# Editing a minibinder against a bacterial DUF1810 protein

The target, a bacterial DUF1810 domain-containing protein: MRSDGFDLERFVSAQADSYQRVLAELTGGKKQSHWMWYIFPQIAGLGRSDMAQRYAIQSLAEAVAYRQHPILGPRLLTCCGLVVAVEGKTALEILGSGIDVQKFQSSMTLFALTADGESVFSAALDNYFAGEADTQTLVLLRK

The starting design, a 63-residue minibinder: MFRLSDLTAEDARALARFLARRQGEDYADRFIAAYRSGESDFTRSELRRFYYALLALRRIRNQ

Folding the sequences together gives this model.
């Protein structure tokens, strides 16, 4: 929805040709290609690359809008659920790099704040991060 | 709390196939046996993982 002042179409466009590959990789329990920026977006101010800046979420209000988006919201829930459902692997084993593990923690911290109580996002923090939020994300959201 | 009694046969089949792919046939057989009997020794953590897997599988099916 462009009427709310957020350009969420950038995520829809980025996912148009990649989403089925993302699903296949996550269903298999291991990320194999490069899509973290727009599948598990994080708050602005953490990444420096052009991709990190383009797909950064600017505010909690944008995260709420993302979650309520009729395409992006269900996709985020689906992808997060597939990660949460992995038994017997660490986040590093699923995602393949420490950078992606950090992005995932940051993303789950952000989106957990869009929910009241337990969510798939808080389940991800519980399963892979001992329930710990990404402190940098919380600091950036205060600004 | 997620309960095996909440599953339809379609959901149970989808989850069993997913678990076989991810965790192996023996693990999926444990799940199938628990579904059929209504009793299981799966932990709360495992049942929570099944719940989120089920929600994801339903969304994929309905796309």
């Amino acid at each position: 929805m462009r009427s709310d002042g957020f350009d969420l179409e950038r995520f829809v466009s980025a996912q148009a040709d990649s989403y089925q590959r993302v699903l296949a990789e996550l269903t298999g329990g291991k990320k194999q290609s490069h899509w973290m920026w727009y599948i598990f977006p994080q708050i602005a101010g953490l990444g420096r690359s052009d991709m990190a800046q383009r797909y950064a979420i600017q505010s909690l209000a944008e995260a709420v809008a993302y979650r309520q988006h009729p395409i992006l919201g269900p996709r985020l829930l689906t992808c997060c659920g597939l990660v949460v459902a992995v038994e017997g692997k660490t986040a590093l084993e699923i995602l393949g790099s420490g950078i992606d593990v950090q992005k995932f923690q940051s993303s789950m911290t952000l989106f957990a704040l869009t929910a009241d109580g337990e969510s798939v996002f808080s389940a991800a923090l519980d399963n892979y991060f001992a329930g710990e939020a990404d402190t940098q994300t919380l600091v950036l959201l205060r600004k | 709390m997620f309960r095996l009694s909440d599953l339809t046969a379609e959901d149970a089949r989808a989850l069993a196939r997913f678990l076989a792919r991810r965790q192996g046939e023996d693990y999926a057989d444990r799940f199938i046996a628990a579904y059929r009997s209504g009793e299981s020794d799966f932990t709360r953590s495992e049942l929570r993982r099944f719940y989120y897997a089920l929600l994801a599988l339903r969304r994929i099916r309905n796309q």

The site was mostly helical, taking in the target's Leu23 to Gly29, Pro74 to Glu87 and Glu118 to Tyr128, with its acidic Glu87 and Glu118 in loops. The binder met it chiefly with its first and third helices. All structures and binding outcomes here were predicted by computation, not measured. Each candidate was made from the best design so far, called the parent, and compared with it.

## Phe18 to Thr

Phe18, in the binder's first helix, packed against the target's Thr27, Leu82 and Ala85. According to the prediction, the Thr variant bound far worse than the parent. Thr18 only grazed Thr27, probably being too small and polar to cover this largely nonpolar patch.

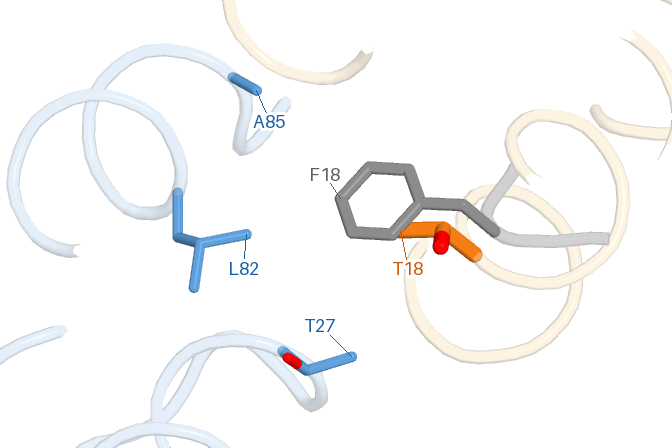
Phe18 to Thr beside target Thr27, Leu82 and Ala85, with the old side chain gray, the new one orange and target residues blue. Here and below, any dashes link polar atoms that lie close in one sampled model; only those that persist from model to model count as bonds in the text.

## Arg48 to Lys, Ala56 to Leu and Arg59 to Phe

In the third helix, Arg48 formed salt bridges with the target's Glu118 and Asp126, Ala56 lay against Thr78 and Leu82, and Arg59 against Pro74 and Leu77. The predicted change in binding was a large decrease. No reliable bound arrangement emerged, and no single edit could be blamed.

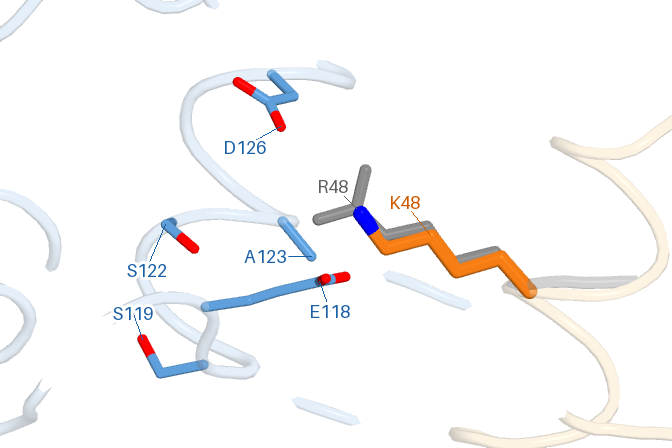
Arg48 to Lys, overlaid on the parent's pose, near target Glu118, Ala123 and Asp126.

## Arg48 to Phe

Besides its salt bridges, Arg48 rested on the target's Ala123. Replacing it with Phe tended to worsen modelled binding greatly. Phe48 made no lasting contact, presumably because an uncharged ring could not pair with the acidic side chains.

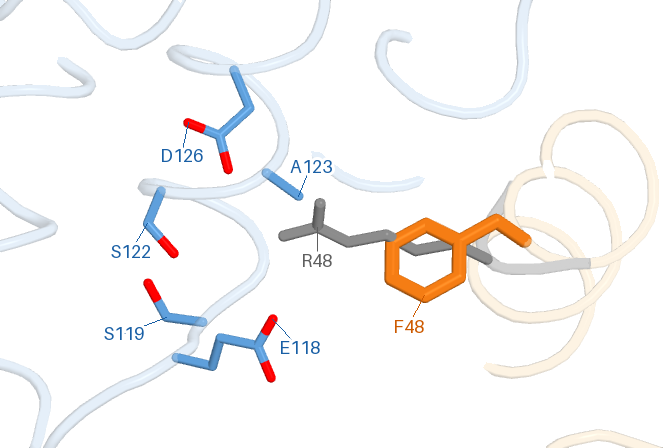
Arg48 to Phe near target Glu118, Ala123 and Asp126.

## Arg22 to Tyr, Glu46 to Arg and Ala56 to Lys

Arg22, in the first helix, hydrogen-bonded to the target backbone at Leu26, Thr27 and Leu82. Glu46, in the third, sat near the target's Glu87, and Ala56 against Thr78 and Leu82. This candidate was predicted to bind far worse than the parent. Its placement was uncertain; lost hydrogen bonds or crowding at position 56 could have contributed.

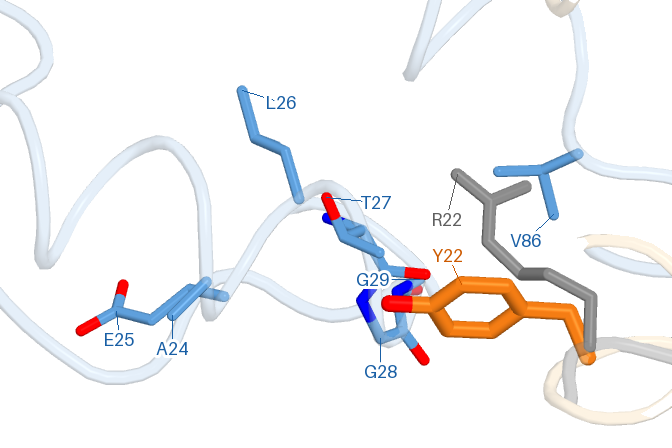
Arg22 to Tyr, overlaid on the parent's pose, near target Leu26, Thr27, Gly29 and Val86.

## Arg49 to Trp

Arg49, in the third helix, hydrogen-bonded to the target backbone at Val84 and Val86 and formed a salt bridge with Glu87. The computed effect was a decrease in binding. Trp49 lay against Val84, Ala85, Val86 and Asn127, but this packing apparently did not repay the lost polar bonds.

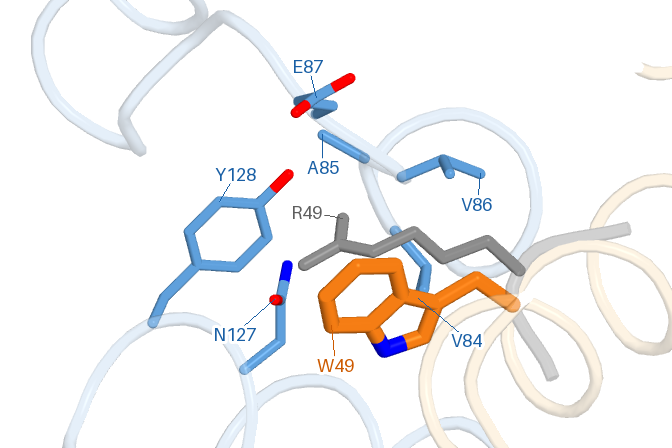
Arg49 to Trp beside target Val84 to Glu87 and Asn127.

## Phe18 to Lys

Phe18 covered the target's Thr27, Leu82 and Ala85. Lys in its place sharply worsened predicted binding. The candidate found no dependable docking position, plausibly because burying a charge against that patch was costly.

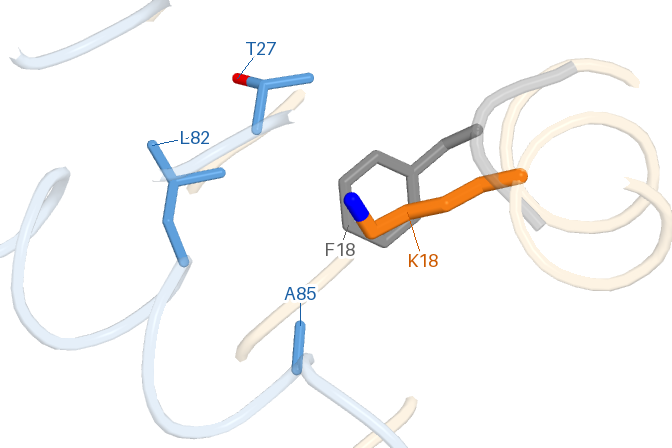
Phe18 to Lys near target Thr27, Leu82 and Ala85.

## Glu46 to Gln

Glu46 held a negative charge close to the target's equally negative Glu87. According to the prediction, the Gln variant bound better, and it became the parent. Gln46 and the binder's Tyr27 both hydrogen-bonded to Glu87, although Arg49 lost its salt bridge there. The neutral amide likely turned a repulsion into an attraction.

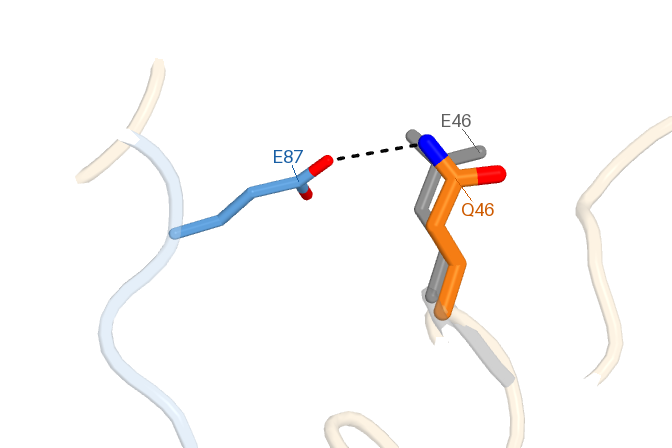
Glu46 to Gln beside target Glu87.

## Ala53 to Gly

Ala53, in the third helix, only brushed the target's Gly81 and Ala85. Predicted binding showed essentially no change, and the parent was kept. Gly53 brushed the same residues, suggesting that the methyl group had contributed little.

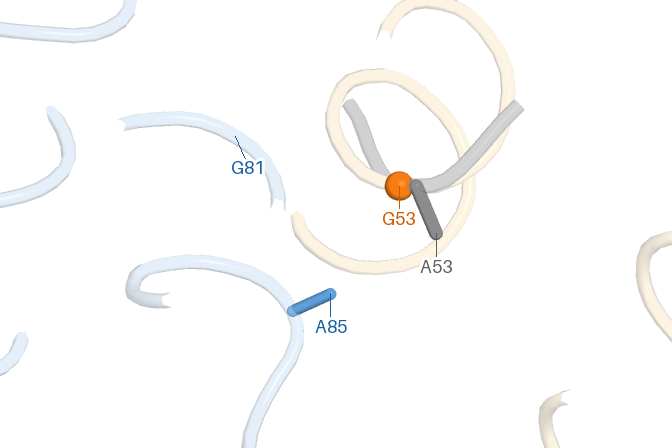
Ala53 to Gly near target Gly81 and Ala85.

## Arg21 to Tyr, Gln46 to Asn and Ala53 to Gln

Arg21, in the first helix, grazed the target's Thr27, Gln46 bonded to Glu87, and Ala53 skimmed Gly81 and Ala85. Together these edits greatly worsened modelled binding. Gln53 packed against Ala85, but Tyr21 and Asn46 made no stable contact, and Phe18 left its patch. The binder seemed to have shifted, though the edit responsible was unclear.

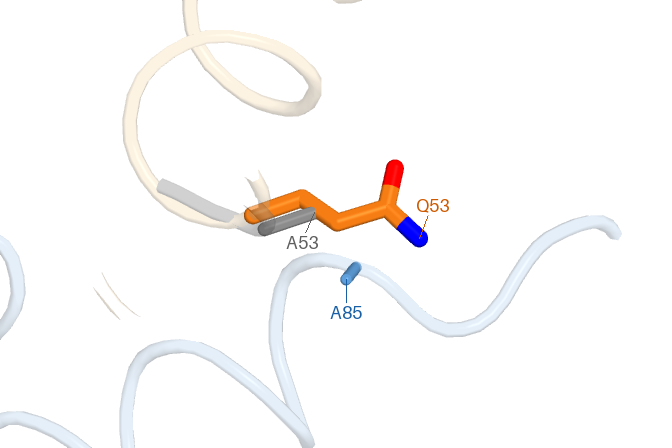
Ala53 to Gln beside target Ala85.

## Phe18 to Leu and Arg21 to Ile

Phe18 lay on the target's Thr27, Leu82 and Ala85, while Arg21 scarcely reached Thr27. This candidate was predicted to bind better and became the parent. Leu18 packed only against Thr27, Ile21 grazed Thr27 and Gly28, and the binder's Ala56 gained contact with Gly81. A smaller, still hydrophobic residue 18 may have let the helices settle closer, but neither edit was tested alone.

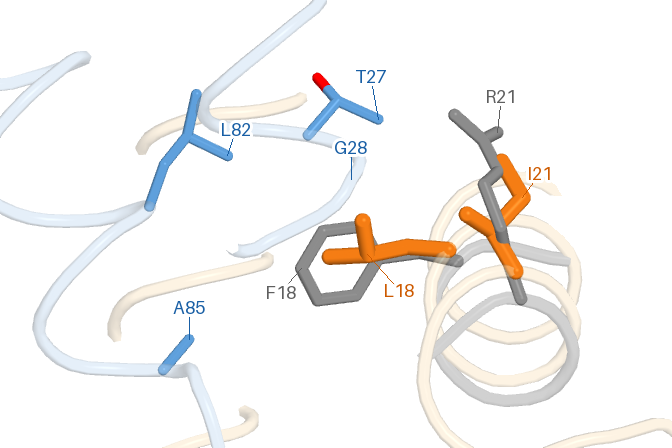
Phe18 to Leu and Arg21 to Ile near target Thr27, Gly28, Leu82 and Ala85.

## Arg22 to Tyr and Arg49 to Trp

Both arginines hydrogen-bonded to the target backbone, Arg22 at Leu26, Thr27 and Leu82, and Arg49 at Val84 and Val86. The computed result was a steep decrease in binding. No convincing complex formed, perhaps because rigid rings could not reproduce those bonds.

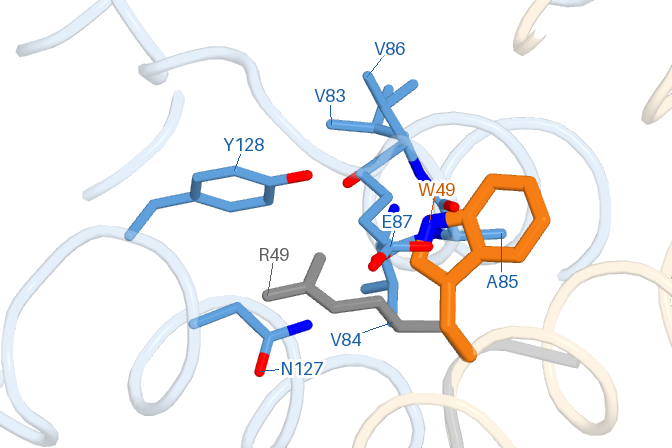
Arg49 to Trp, overlaid on the parent's pose, near target Val84 to Glu87 and Asn127.

## Leu18 to Phe and Arg59 to Leu

Leu18 touched the target's Thr27, and Arg59 touched Pro74 and Leu77. This pair of edits worsened predicted binding. Phe18 regained Leu82 and Ala85, while Leu59 lay against Leu77 and Thr78. These contacts did not explain the decline.

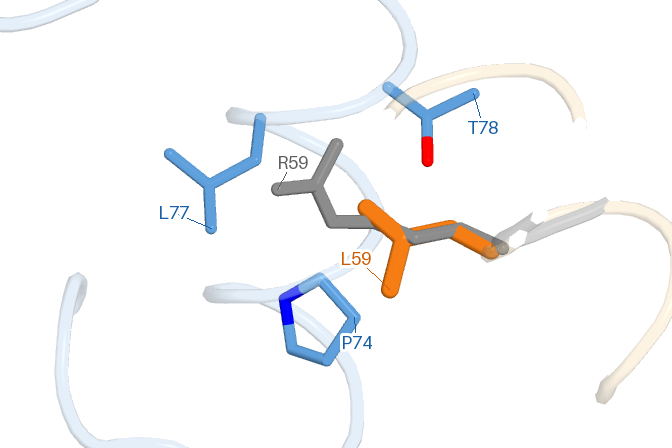
Arg59 to Leu beside target Pro74, Leu77 and Thr78.

## Ala56 to Arg

Ala56 nestled against the target's Thr78, Gly81 and Leu82. According to the prediction, the Arg variant bound far worse. It had no well-defined placement, probably because the helices met too closely here to admit a long side chain.

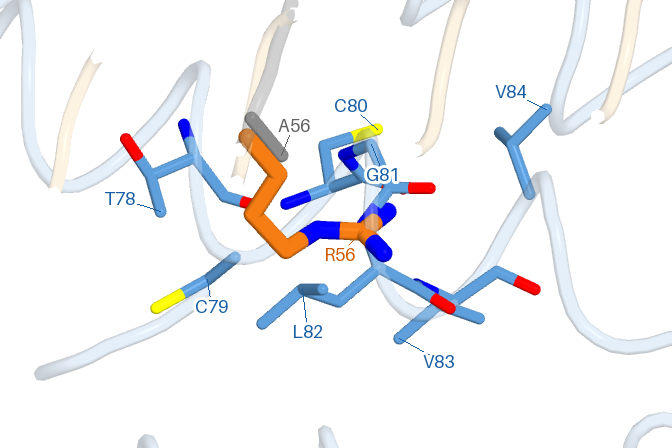
Ala56 to Arg, overlaid on the parent's pose, near target Thr78, Gly81 and Leu82.

## Arg49 to Glu and Gln63 to Met

Arg49 bonded to the target backbone at Val84 and Val86, beside Glu87; the binder's terminal Gln63 made no lasting contact. The modelled change in binding was a large decrease, with no trustworthy pose. Glu49 was the likelier cause, since it could not donate those hydrogen bonds and would repel Glu87.

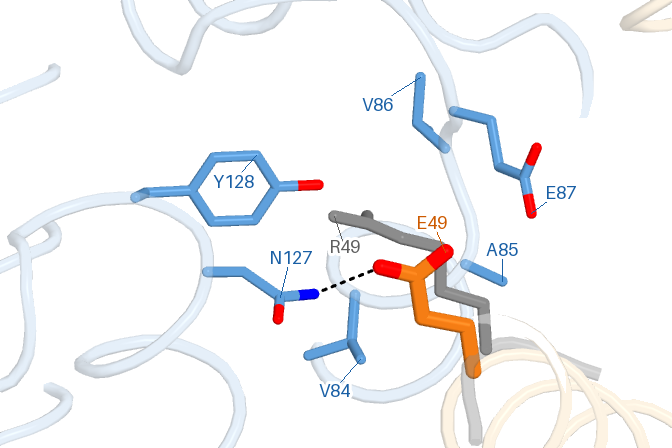
Arg49 to Glu near target Val84 to Glu87 and Asn127.

## Tyr35 to Trp

Tyr35, in the binder's second helix, had no stable contact with the target. The edit left predicted binding about the same, and the parent was kept. Trp35 likewise stayed out of the interface.

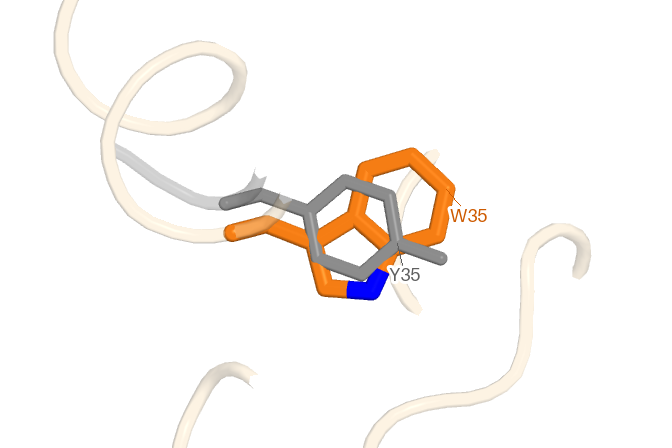
Tyr35 to Trp, with no target residue close enough to draw.

## Gln46 to Val and Arg49 to Ser

Gln46 hydrogen-bonded to the target's Glu87, and Arg49 to the neighboring backbone. This candidate was predicted to bind worse. Val46 lost contact, Ser49 only grazed Ala85 and Glu87, and the binder's Tyr27 and Arg48 let go of Glu87 and Glu118, respectively. The shorter side chains apparently could not sustain the polar network.

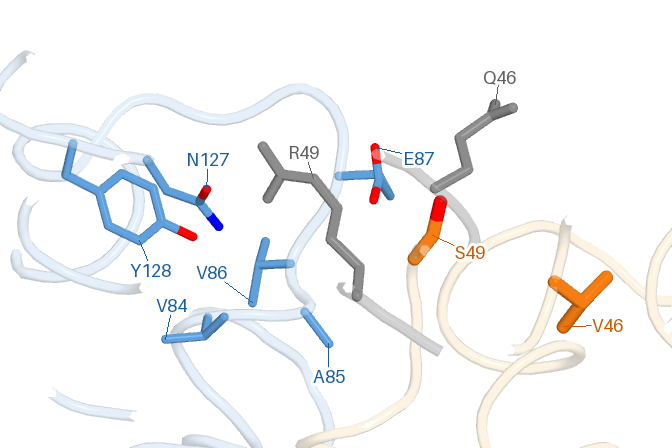
Gln46 to Val and Arg49 to Ser near target Val84 to Glu87.

## Leu4 to Ile, Arg22 to Gln and Arg59 to Leu

Leu4, in a binder loop, made no lasting contact. Arg22 bonded to the target backbone at Leu26, Thr27 and Leu82, and Arg59 lay on Pro74 and Leu77. The computed change in binding was an increase, making this candidate the parent.

Ile4 stayed clear of the target, Gln22 kept the backbone bonds, and Leu59 kept the packing. The binder's Leu18 now reached Leu82, Ile21 packed against Thr27, and Gln23 bonded to the backbone of Glu87. Neutral residues may have done the arginines' work with less cost in burying charge, although no edit was isolated.

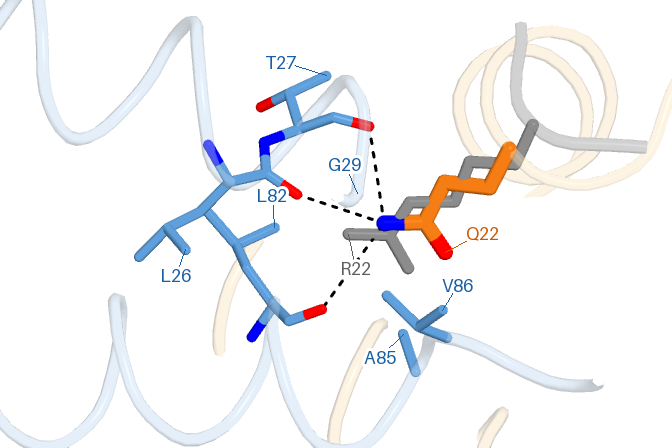
Arg22 to Gln beside target Leu26, Thr27, Leu82 and Val86.

## Arg49 to Tyr and Ala56 to Gln

Arg49 bonded to the target backbone at Val84 and Val86, and Ala56 fitted against Thr78, Gly81 and Leu82. These edits greatly worsened predicted binding and left the pose unresolved. Lost hydrogen bonds, crowding or both could have been responsible.

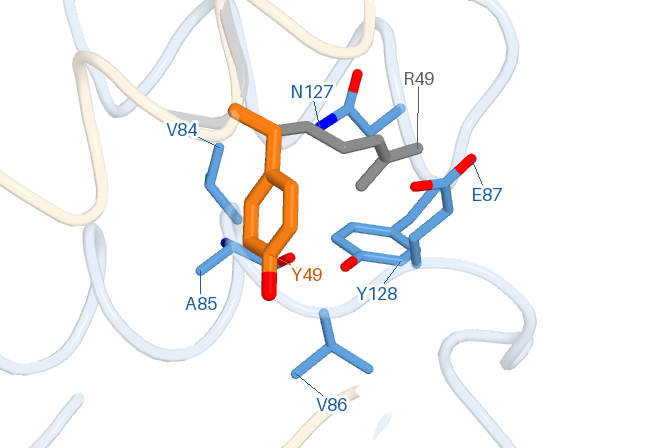
Arg49 to Tyr, overlaid on the parent's pose, near target Val84 to Glu87 and Asn127.

## The final design

The best design overall: MFRISDLTAEDARALARLLAIQQGEDYADRFIAAYRSGESDFTRSQLRRFYYALLALRLIRNQ

It carried Leu4 to Ile, Phe18 to Leu, Arg21 to Ile, Arg22 to Gln, Glu46 to Gln and Arg59 to Leu. It was predicted to bind far better than the starting design, with a confidently modelled interface.

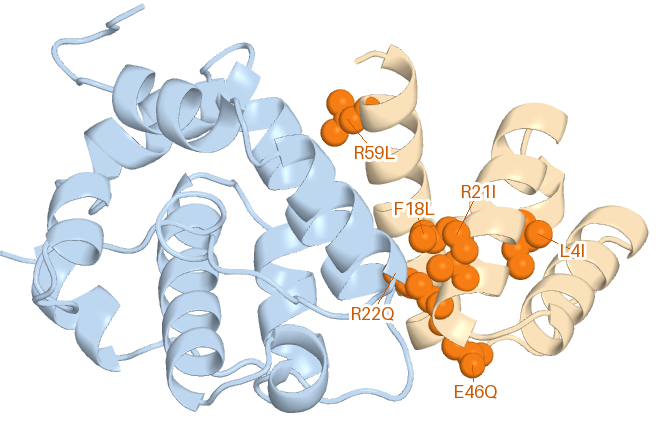
The final complex, with the target pale blue, the binder pale orange and side chains that differ from the start as orange spheres.

## What the target wants from a binder

The predictions favored hydrophobic packing bordered by well-placed polar groups. On the binder's first helix, they favored a hydrophobic residue such as Leu at position 18, against the target's Thr27 and Leu82, and a flexible hydrogen-bond donor, Gln or Arg, at 22.

On the third helix, they favored Gln46 facing the target's Glu87, Arg48 bridging Glu118 and Asp126, Arg49 reaching the backbone of Val84 and Val86, and a small Ala56 against Thr78, Gly81 and Leu82. The binder's Leu59 and the unedited Tyr52 and Ile60 supplied further packing, while positions 35 and 53 tolerated the single edits tried.

The predictions argued against Thr or Lys at 18, acidic residues near the target's Glu87, and replacing Arg48 or Arg49. Every candidate with a larger residue at 56 or with Tyr at 22 also fared far worse, although Tyr22 was never tested alone.